The starting design was a nanobody of 113 residues, modelled against a bacterial DsrE/DsrF-like family protein. It lay across a largely nonpolar, partly helical surface of the target, using its CDR1 and CDR2 loops along with some framework and the base of CDR3.

Target sequence: MKVAYVISSDNSRTILRDMIVPQMEAEGHGADVLGMFFVFDNTYLLLKDTDLGERLQKLHDKTGMIILACDQCVFEREIQDKIIPGASIGCFPVLYGCLENAELDQVITL

Starting nanobody: DVQLQASGGGSVQAGGSLRLSCVASQNIDSFYYMGWYRQVPGSQRERVALIARYFTLYAGSVEGRFTISRDNAKNSIYLQMNNLKPEDSAVYYCRAKGDNDYWGQGTQVTVSS

Predicted structure:
Amino acid sequence: MKVAYVISSDNSRTILRDMIVPQMEAEGHGADVLGMFFVFDNTYLLLKDTDLGERLQKLHDKTGMIILACDQCVFEREIQDKIIPGASIGCFPVLYGCLENAELDQVITL
Amino acid sequence: DVQLQASGGGSVQAGGSLRLSCVASQNIDSFYYMGWYRQVPGSQRERVALIARYFTLYAGSVEGRFTISRDNAKNSIYLQMNNLKPEDSAVYYCRAKGDNDYWGQGTQVTVSS
Repeated sequence: MKVAYVISSDNSRTILRDMIVPQMEAEGHGADVLGMFFVFDNTYLLLKDTDLGERLQKLHDKTGMIILACDQCVFEREIQDKIIPGASIGCFPVLYGCLENAELDQVITL
Repeated sequence: DVQLQASGGGSVQAGGSLRLSCVASQNIDSFYYMGWYRQVPGSQRERVALIARYFTLYAGSVEGRFTISRDNAKNSIYLQMNNLKPEDSAVYYCRAKGDNDYWGQGTQVTVSS
């Protein structure tokens, strides 16, 4: 099953950090995660030199997973120069453009 | 109404280079993204490259050989195609995704052995 996650709520930080990311690192998540899109305060999860940010970078490097941060959210928070290099800045249309040729089964909002 | 004019196609020998151009009738910063797509007869149109203000993406088959770029002053995007192979032969279409989805008429690229 091929999925993309939209990381949008306060609870999605804990779900990502403690459940999904560790499961992906152990290759035991059970779904093929083609992309993640970070909105609102969850864009802070992509900061350089943080545990979660660096783990997401490694997953990007290993799998080619698309990591996208909401442009409005990043610029409002002034972190556009502080996010991991494996993350790109964009919007929902860019996310769908990136994944248009994938056999995506579900987009799941957390 | 947005119009996209693609040009720069032609015939080249394998290993050669071409540069495609796509001129939009309006400011390209108004689009969410633009891109180059290609199609051979009987096949689906495939994405070659996508460009947004802060993001580029390439098909695996062209990565390292093709470069997409934009020039906002000329309302244009370009595709520099190096080390061309016969399998790159196709009609290349420019696309702009804004409020609507806009496509150019295409330009033929033919690569001979």

Residues are numbered sequentially along each chain, not by an antibody scheme. All structures and effects on binding described here were computed, and none has been tested by experiment.

In CDR1, Y32 rested on the target's P93, and Y33 covered P93, V94 and G97. In CDR2, L50 met the target's G97, Y54 lay against F75 and I89, F55 touched S88, V94 and C98, and L57 also reached C98. The polar contacts centred on the target's E100, which formed a hydrogen bond with framework Y37 and salt bridges with framework R47 and CDR3 R95. R47 also hydrogen-bonded to the target backbone at G97 and C98. Each trial was made on, and compared with, the best design so far, called the working design.

The first trial, Y33W/L50Q/Y54H, was predicted to bind worse. The nanobody settled in a different pose, with W33 against the target's G64 and I66, Q50 grazing H60 and I66, and H54 just reaching E100. A larger ring and more polar side chains may have fitted the original nonpolar surface poorly.

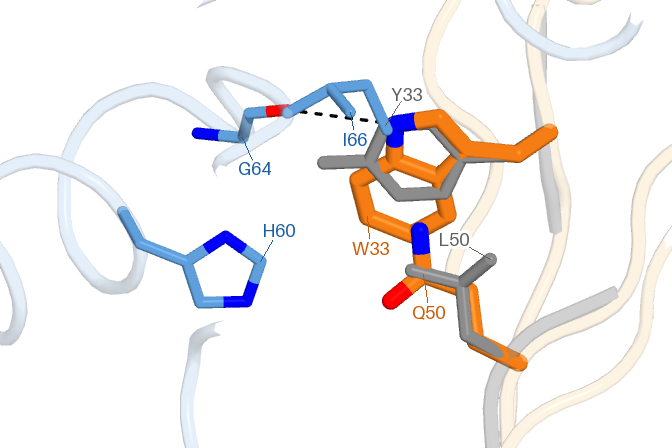
Y33W and L50Q near target H60, G64 and I66, with the old binder laid onto the new pose; in the close-ups, old side chains are gray, new ones orange and target residues blue. The close-ups each come from a single predicted structure, whose polar contacts are dashed; the text goes by what most predictions agree on, which may be fewer bonds.

With F55M/K97N/N100G, the modelled interface improved. M55 kept the phenylalanine's contacts with target S88, V94 and C98, and the binder's A52 now met V94, perhaps because flexible methionine allowed CDR2 to settle closer. In CDR3, N97 brushed the target's P93, where lysine had made no lasting contact, while position 100 stayed clear of the target. No replacement could be credited alone, and all three entered the working design.

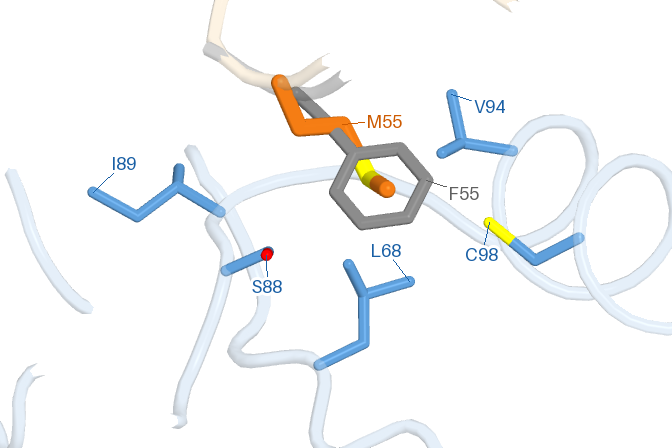
F55M beside target L68, S88, I89, V94 and C98.

Computed binding went down with Y32F/A52L/M55W. The pose changed: F32 left the target's C91 and P93 for R13, Y44 and L45, and L52 left V94 for Y44. W55 lay against target L47, K48 and K82, with a hydrogen bond to the K48 backbone. Enlarging two residues that both bordered V94 may have overcrowded the original site.

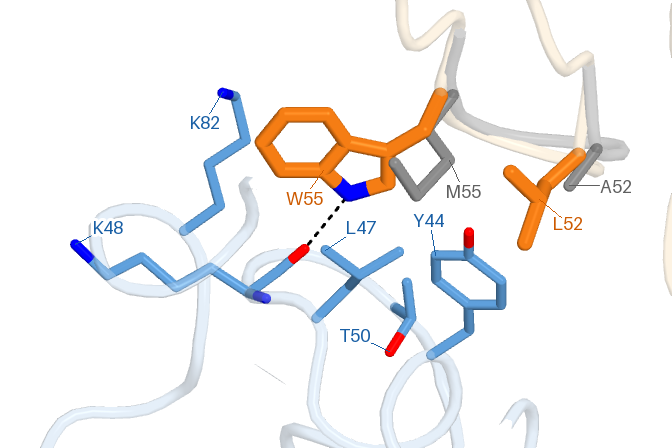
M55W and A52L near target Y44, L47, K48 and K82, with the old binder laid onto the new pose.

Y32R/L57P/N97D made predicted binding much weaker, and the nanobody could not be placed reliably. Y32 had covered the target's C91 and P93, and L57 its I66 and C98. Charges at both binder positions near P93, together with a proline restricting the CDR2 backbone, plausibly disturbed both patches.

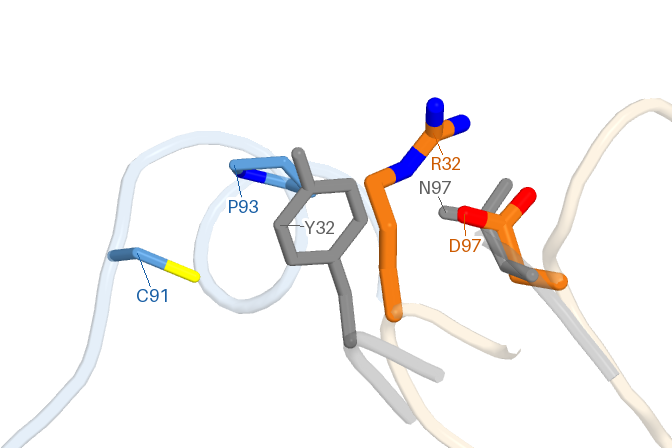
Y32R and N97D with target C91 and P93.

The next variant, Y32D/R53K/L57V, was predicted to bind more weakly. D32 still touched the target's C91 and P93, though a carboxylate offers them less nonpolar surface than a ring. The shorter V57 kept C98 but lost I66, and position 53 remained off the interface. R47 also lost its salt bridge to the target's E100.

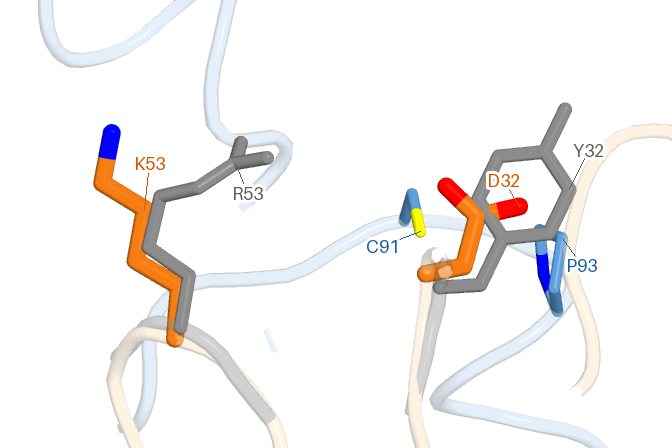
Y32D and R53K, shown with target C91 and P93.

Under Y32D/L57R/R95A the modelled interface deteriorated sharply, leaving no dependable pose. Since D32 had been compatible with the pose in the previous trial, suspicion fell mainly on the other replacements. One put a charge where leucine had met the target's I66 and C98, and the other removed a salt-bridge partner of its E100.

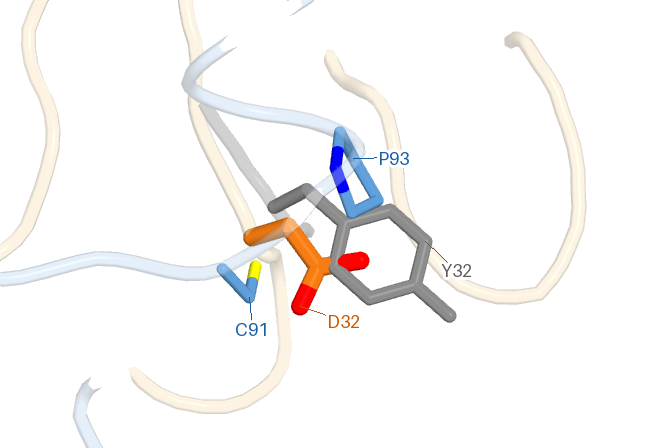
Y32D beside target C91 and P93.

Y33T/Y54D/L57M was predicted to bind far worse, and its position on the target was uncertain. It removed the ring over the target's P93 and G97 as well as the ring against F75 and I89. Small polar residues probably could not cover either patch, and any effect of methionine at 57 was hidden.

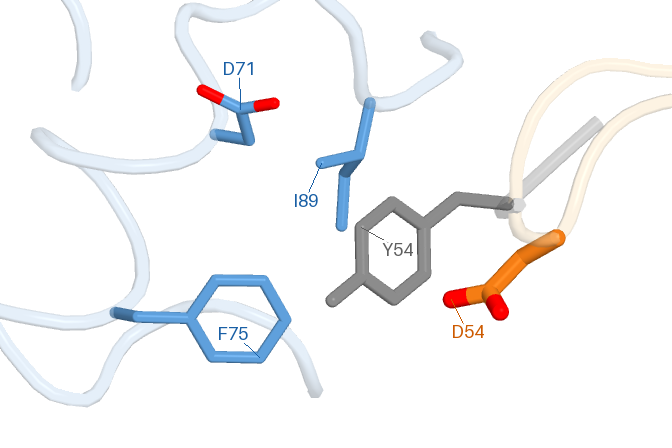
Y54D near target D71, F75 and I89, with the variant laid onto the earlier design's pose.

For Y32F/L50H/L57I, computed binding fell steeply and no convincing pose emerged. Two replacements were conservative, but L50H put a polar ring where leucine had met the target's G97. Glycine lets a neighbour approach the helix closely, so this spot may be sensitive to shape and polarity.

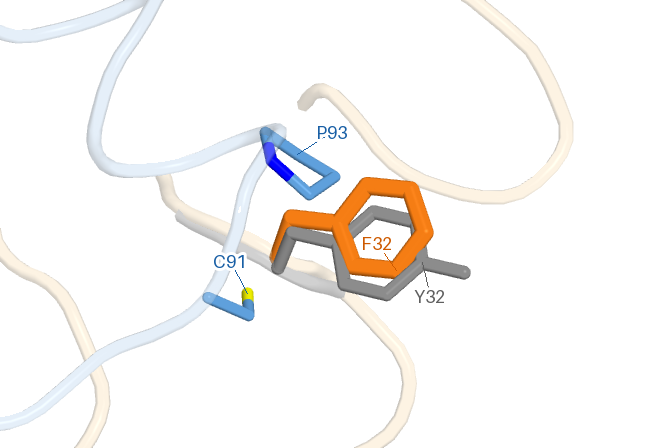
Y32F at target C91 and P93, with the variant laid onto the earlier design's pose.

Predicted binding was stronger with R53E/L57F/N97L. F57 met the target's I66 and C98 as leucine had, presumably with a broader nonpolar face. L97 only skimmed the target's P93, and E53 made no persistent contact. Elsewhere, Y33 regained the target's V94, which it had touched in the starting design, while A52 lost it. R47 exchanged its salt bridge to target E100 for a hydrogen bond to that residue's backbone and gained a backbone hydrogen bond with N101. The three replacements were carried forward together into the working design.

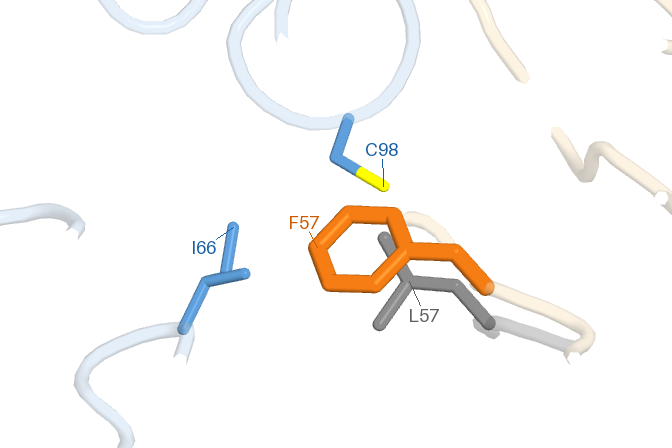
L57F with target I66 and C98.

Y33F/L50V/L97F weakened predicted binding greatly, and the model found no settled placement. All three new side chains were nonpolar, yet they removed a hydroxyl beside the target's P93, V94 and G97, shortened the reach to G97 and added bulk near P93. Hydrophobicity apparently could not substitute for fit.

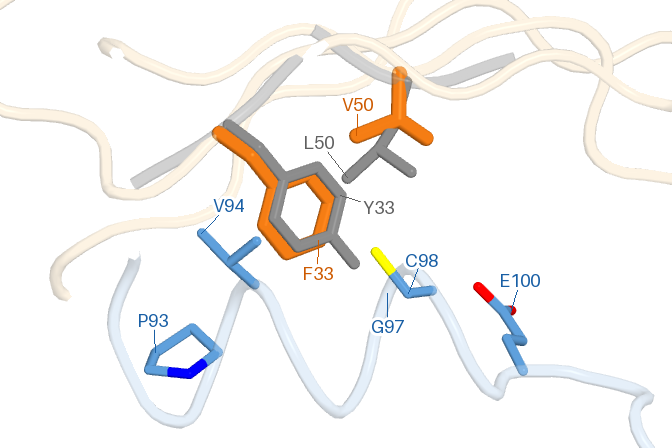
Y33F and L50V near target P93, V94, G97, C98 and E100.

The modelled interface deteriorated badly with L50Y/Y54V/F57H, again without a trustworthy pose. This trial reshaped much of the CDR2 face, putting a large ring at the target's G97, a small residue at F75 and I89, and a more polar ring at I66 and C98. Any of these could have spoiled the fit.

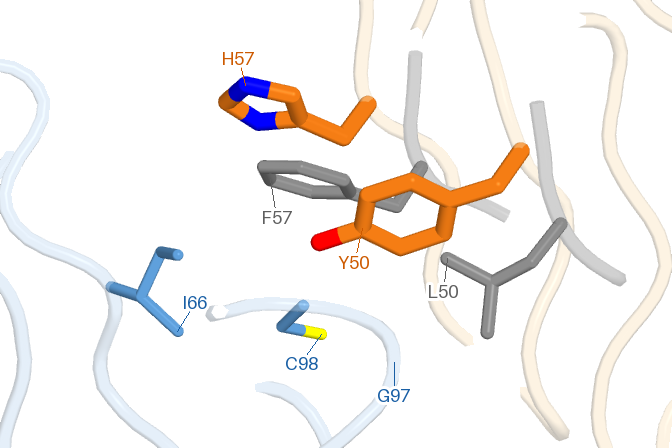
L50Y and F57H near target I66, G97 and C98.

Y33Q/Y54S/R95K was predicted to bind much more weakly, and its docking was unresolved. Both tyrosines gave way to polar side chains that seemed ill-suited to the target's P93, V94, F75 and I89. Lysine retained the charge that had paired with the target's E100, but its adequacy could not be judged amid those losses.

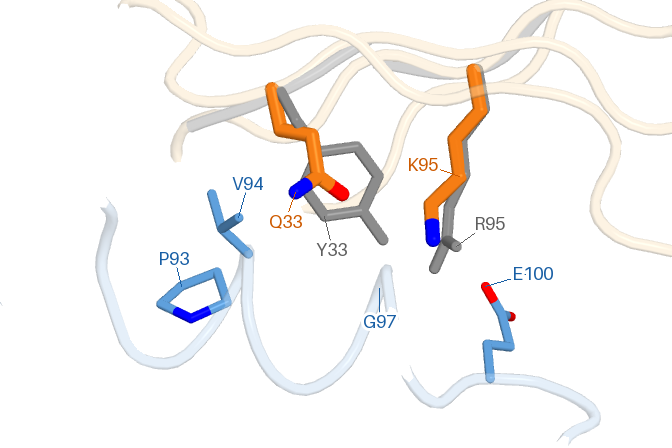
Y33Q and R95K near target P93, V94, G97 and E100, with the variant laid onto the earlier design's pose.

With S30V/Y33W/F57L, computed binding dropped substantially. W33 kept the target's V94 and G97 and hydrogen-bonded to the P93 backbone, while position 30 stayed away from the interface. However, L57 reached only target C98, losing I66, and R47 lost its bond with N101. The new hydrogen bond evidently did not compensate, perhaps because the larger indole shifted its neighbours.

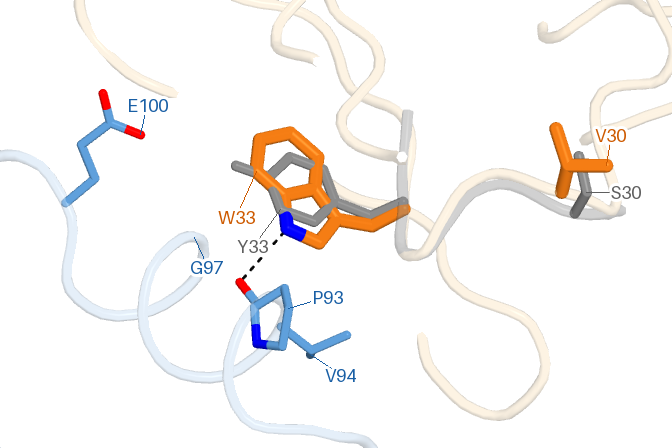
Y33W and S30V, shown with target P93, V94, G97 and E100.

A large loss of predicted binding followed Y32E/L50I/Y54H, for which no pose was credible. The replacements put a charge beside the target's C91 and P93, a differently branched residue at G97, and a smaller, more polar ring at F75 and I89. Each could have loosened nonpolar packing.

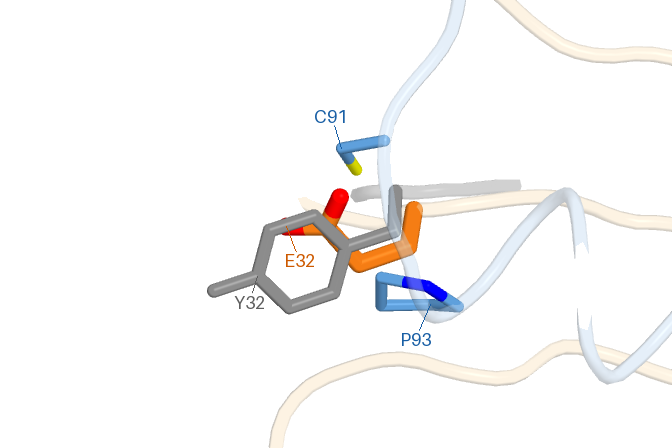
Y32E beside target C91 and P93.

S30V/F57L/L97D was predicted to bind worse. This time L57 retained both target I66 and C98, D97 brushed P93 as leucine had, and V30 remained out of contact. A52 and R47 gained contacts with target V94 and C98 respectively, but R47 lost its bonds to the E100 backbone and N101. The decline was smaller than with S30V/Y33W/F57L, suggesting that Y33W had cost more than L97D.

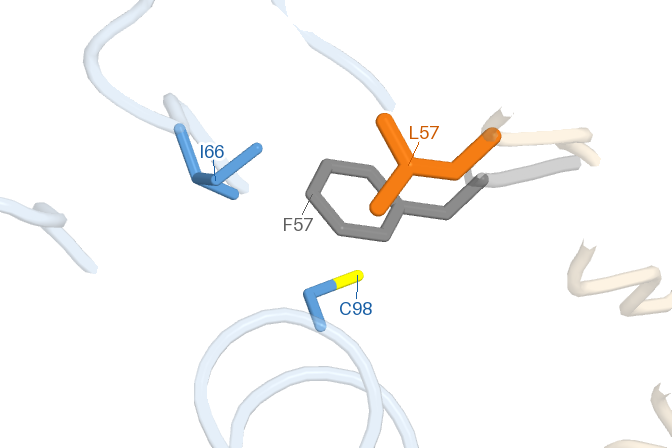
F57L with target I66 and C98.

Y32F/L50F/Y54F left predicted binding far weaker. F32 kept the target's P93 but lost C91, F50 spread from G97 onto V94 and C98, and F54 still met F75 and I89. These contacts did not readily explain so large a decline, although crowding at position 50 or the missing tyrosine hydroxyls might have contributed.

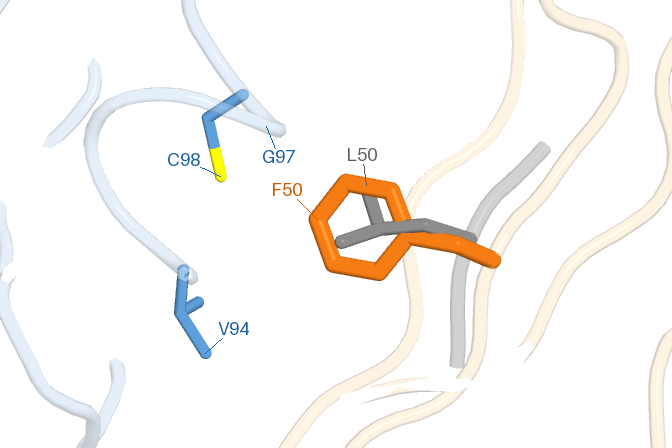
L50F against target V94, G97 and C98.

Computed binding also went down markedly with E53R/L97E/G100N. Binder positions 53 and 100, returned to their starting residues, still had no regular contact, and E97 lost leucine's light touch on the target's P93. Y37 no longer lay against the target's E100, and R47 lost its bond with N101 while gaining contact with C98. Because F57 and M55 were retained, these peripheral positions evidently mattered, possibly through loop shape or charge.

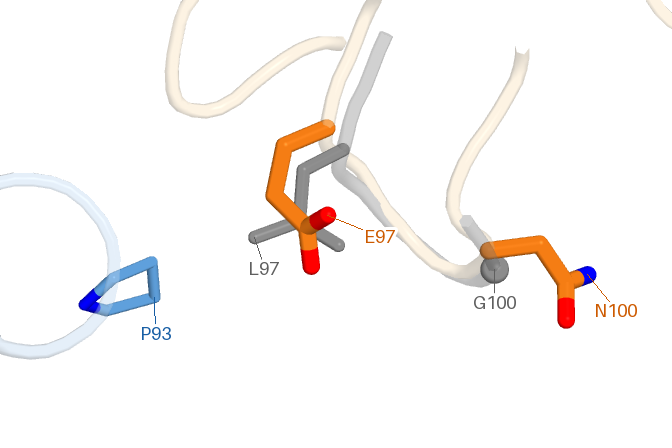
L97E and G100N, shown with target P93.

Y54H/F57V/R95K was predicted to bind far worse, and the model could not fix its orientation. Smaller side chains replaced the rings at the target's F75 and I89 and at I66 and C98. Lysine also offered the target's E100 fewer hydrogen-bonding options than arginine, so several anchors may have loosened at once.

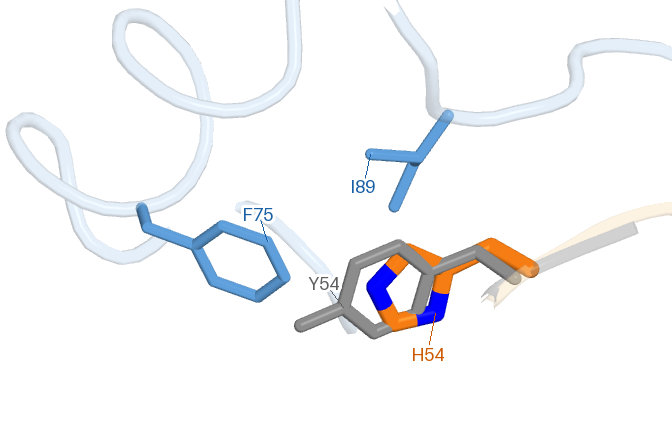
Y54H beside target F75 and I89.

With Y33L/Y54I/R95I, the modelled interface deteriorated severely and no reliable pose remained. Aliphatic side chains probably could not reproduce the flat tyrosine faces over the target's P93, V94, F75 and I89, and isoleucine could not form a salt bridge with its E100.

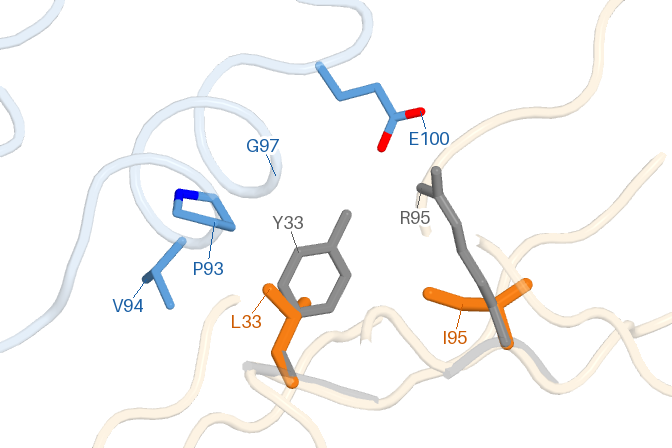
Y33L and R95I near target P93, V94, G97 and E100, with the variant laid onto the earlier design's pose.

The best design overall was therefore the one reached in the ninth trial, differing from the start by R53E/F55M/L57F/K97L/N100G. It was predicted to bind far better than the starting nanobody, although confidence in its modelled interface was only moderate.

Final nanobody: DVQLQASGGGSVQAGGSLRLSCVASQNIDSFYYMGWYRQVPGSQRERVALIAEYMTFYAGSVEGRFTISRDNAKNSIYLQMNNLKPEDSAVYYCRALGDGDYWGQGTQVTVSS

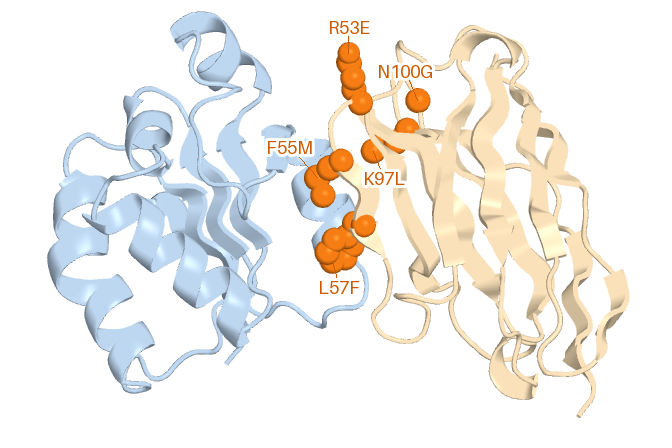
The final complex, with the target in pale blue, the binder in pale orange and side chains that differ from the start as orange spheres.

Because replacements always came in groups, the preferences at single positions remained inferences. The predictions favored a closely fitted nonpolar face: binder tyrosines at 32 and 33 over the target's C91, P93, V94 and G97, leucine at 50 against G97, and tyrosine at 54 against F75 and I89. Flexible methionine at 55 suited the target's S88, V94 and C98, and phenylalanine at 57 suited I66 and C98. Beside this face, they favored keeping Y37 and R95 to engage the target's E100, and R47 to hydrogen-bond along the stretch from G97 to N101. At the binder's periphery, E53, L97 and G100 were favored as a set, despite making little direct contact. The predictions disfavored charged or small polar residues on the nonpolar face, extra bulk at binder positions 33, 50, 52 and 55, and acidic residues at its position 97. Every variant that replaced Y32, Y33, L50, Y54 or R95 was predicted to bind more weakly, even when the new side chain was chemically similar.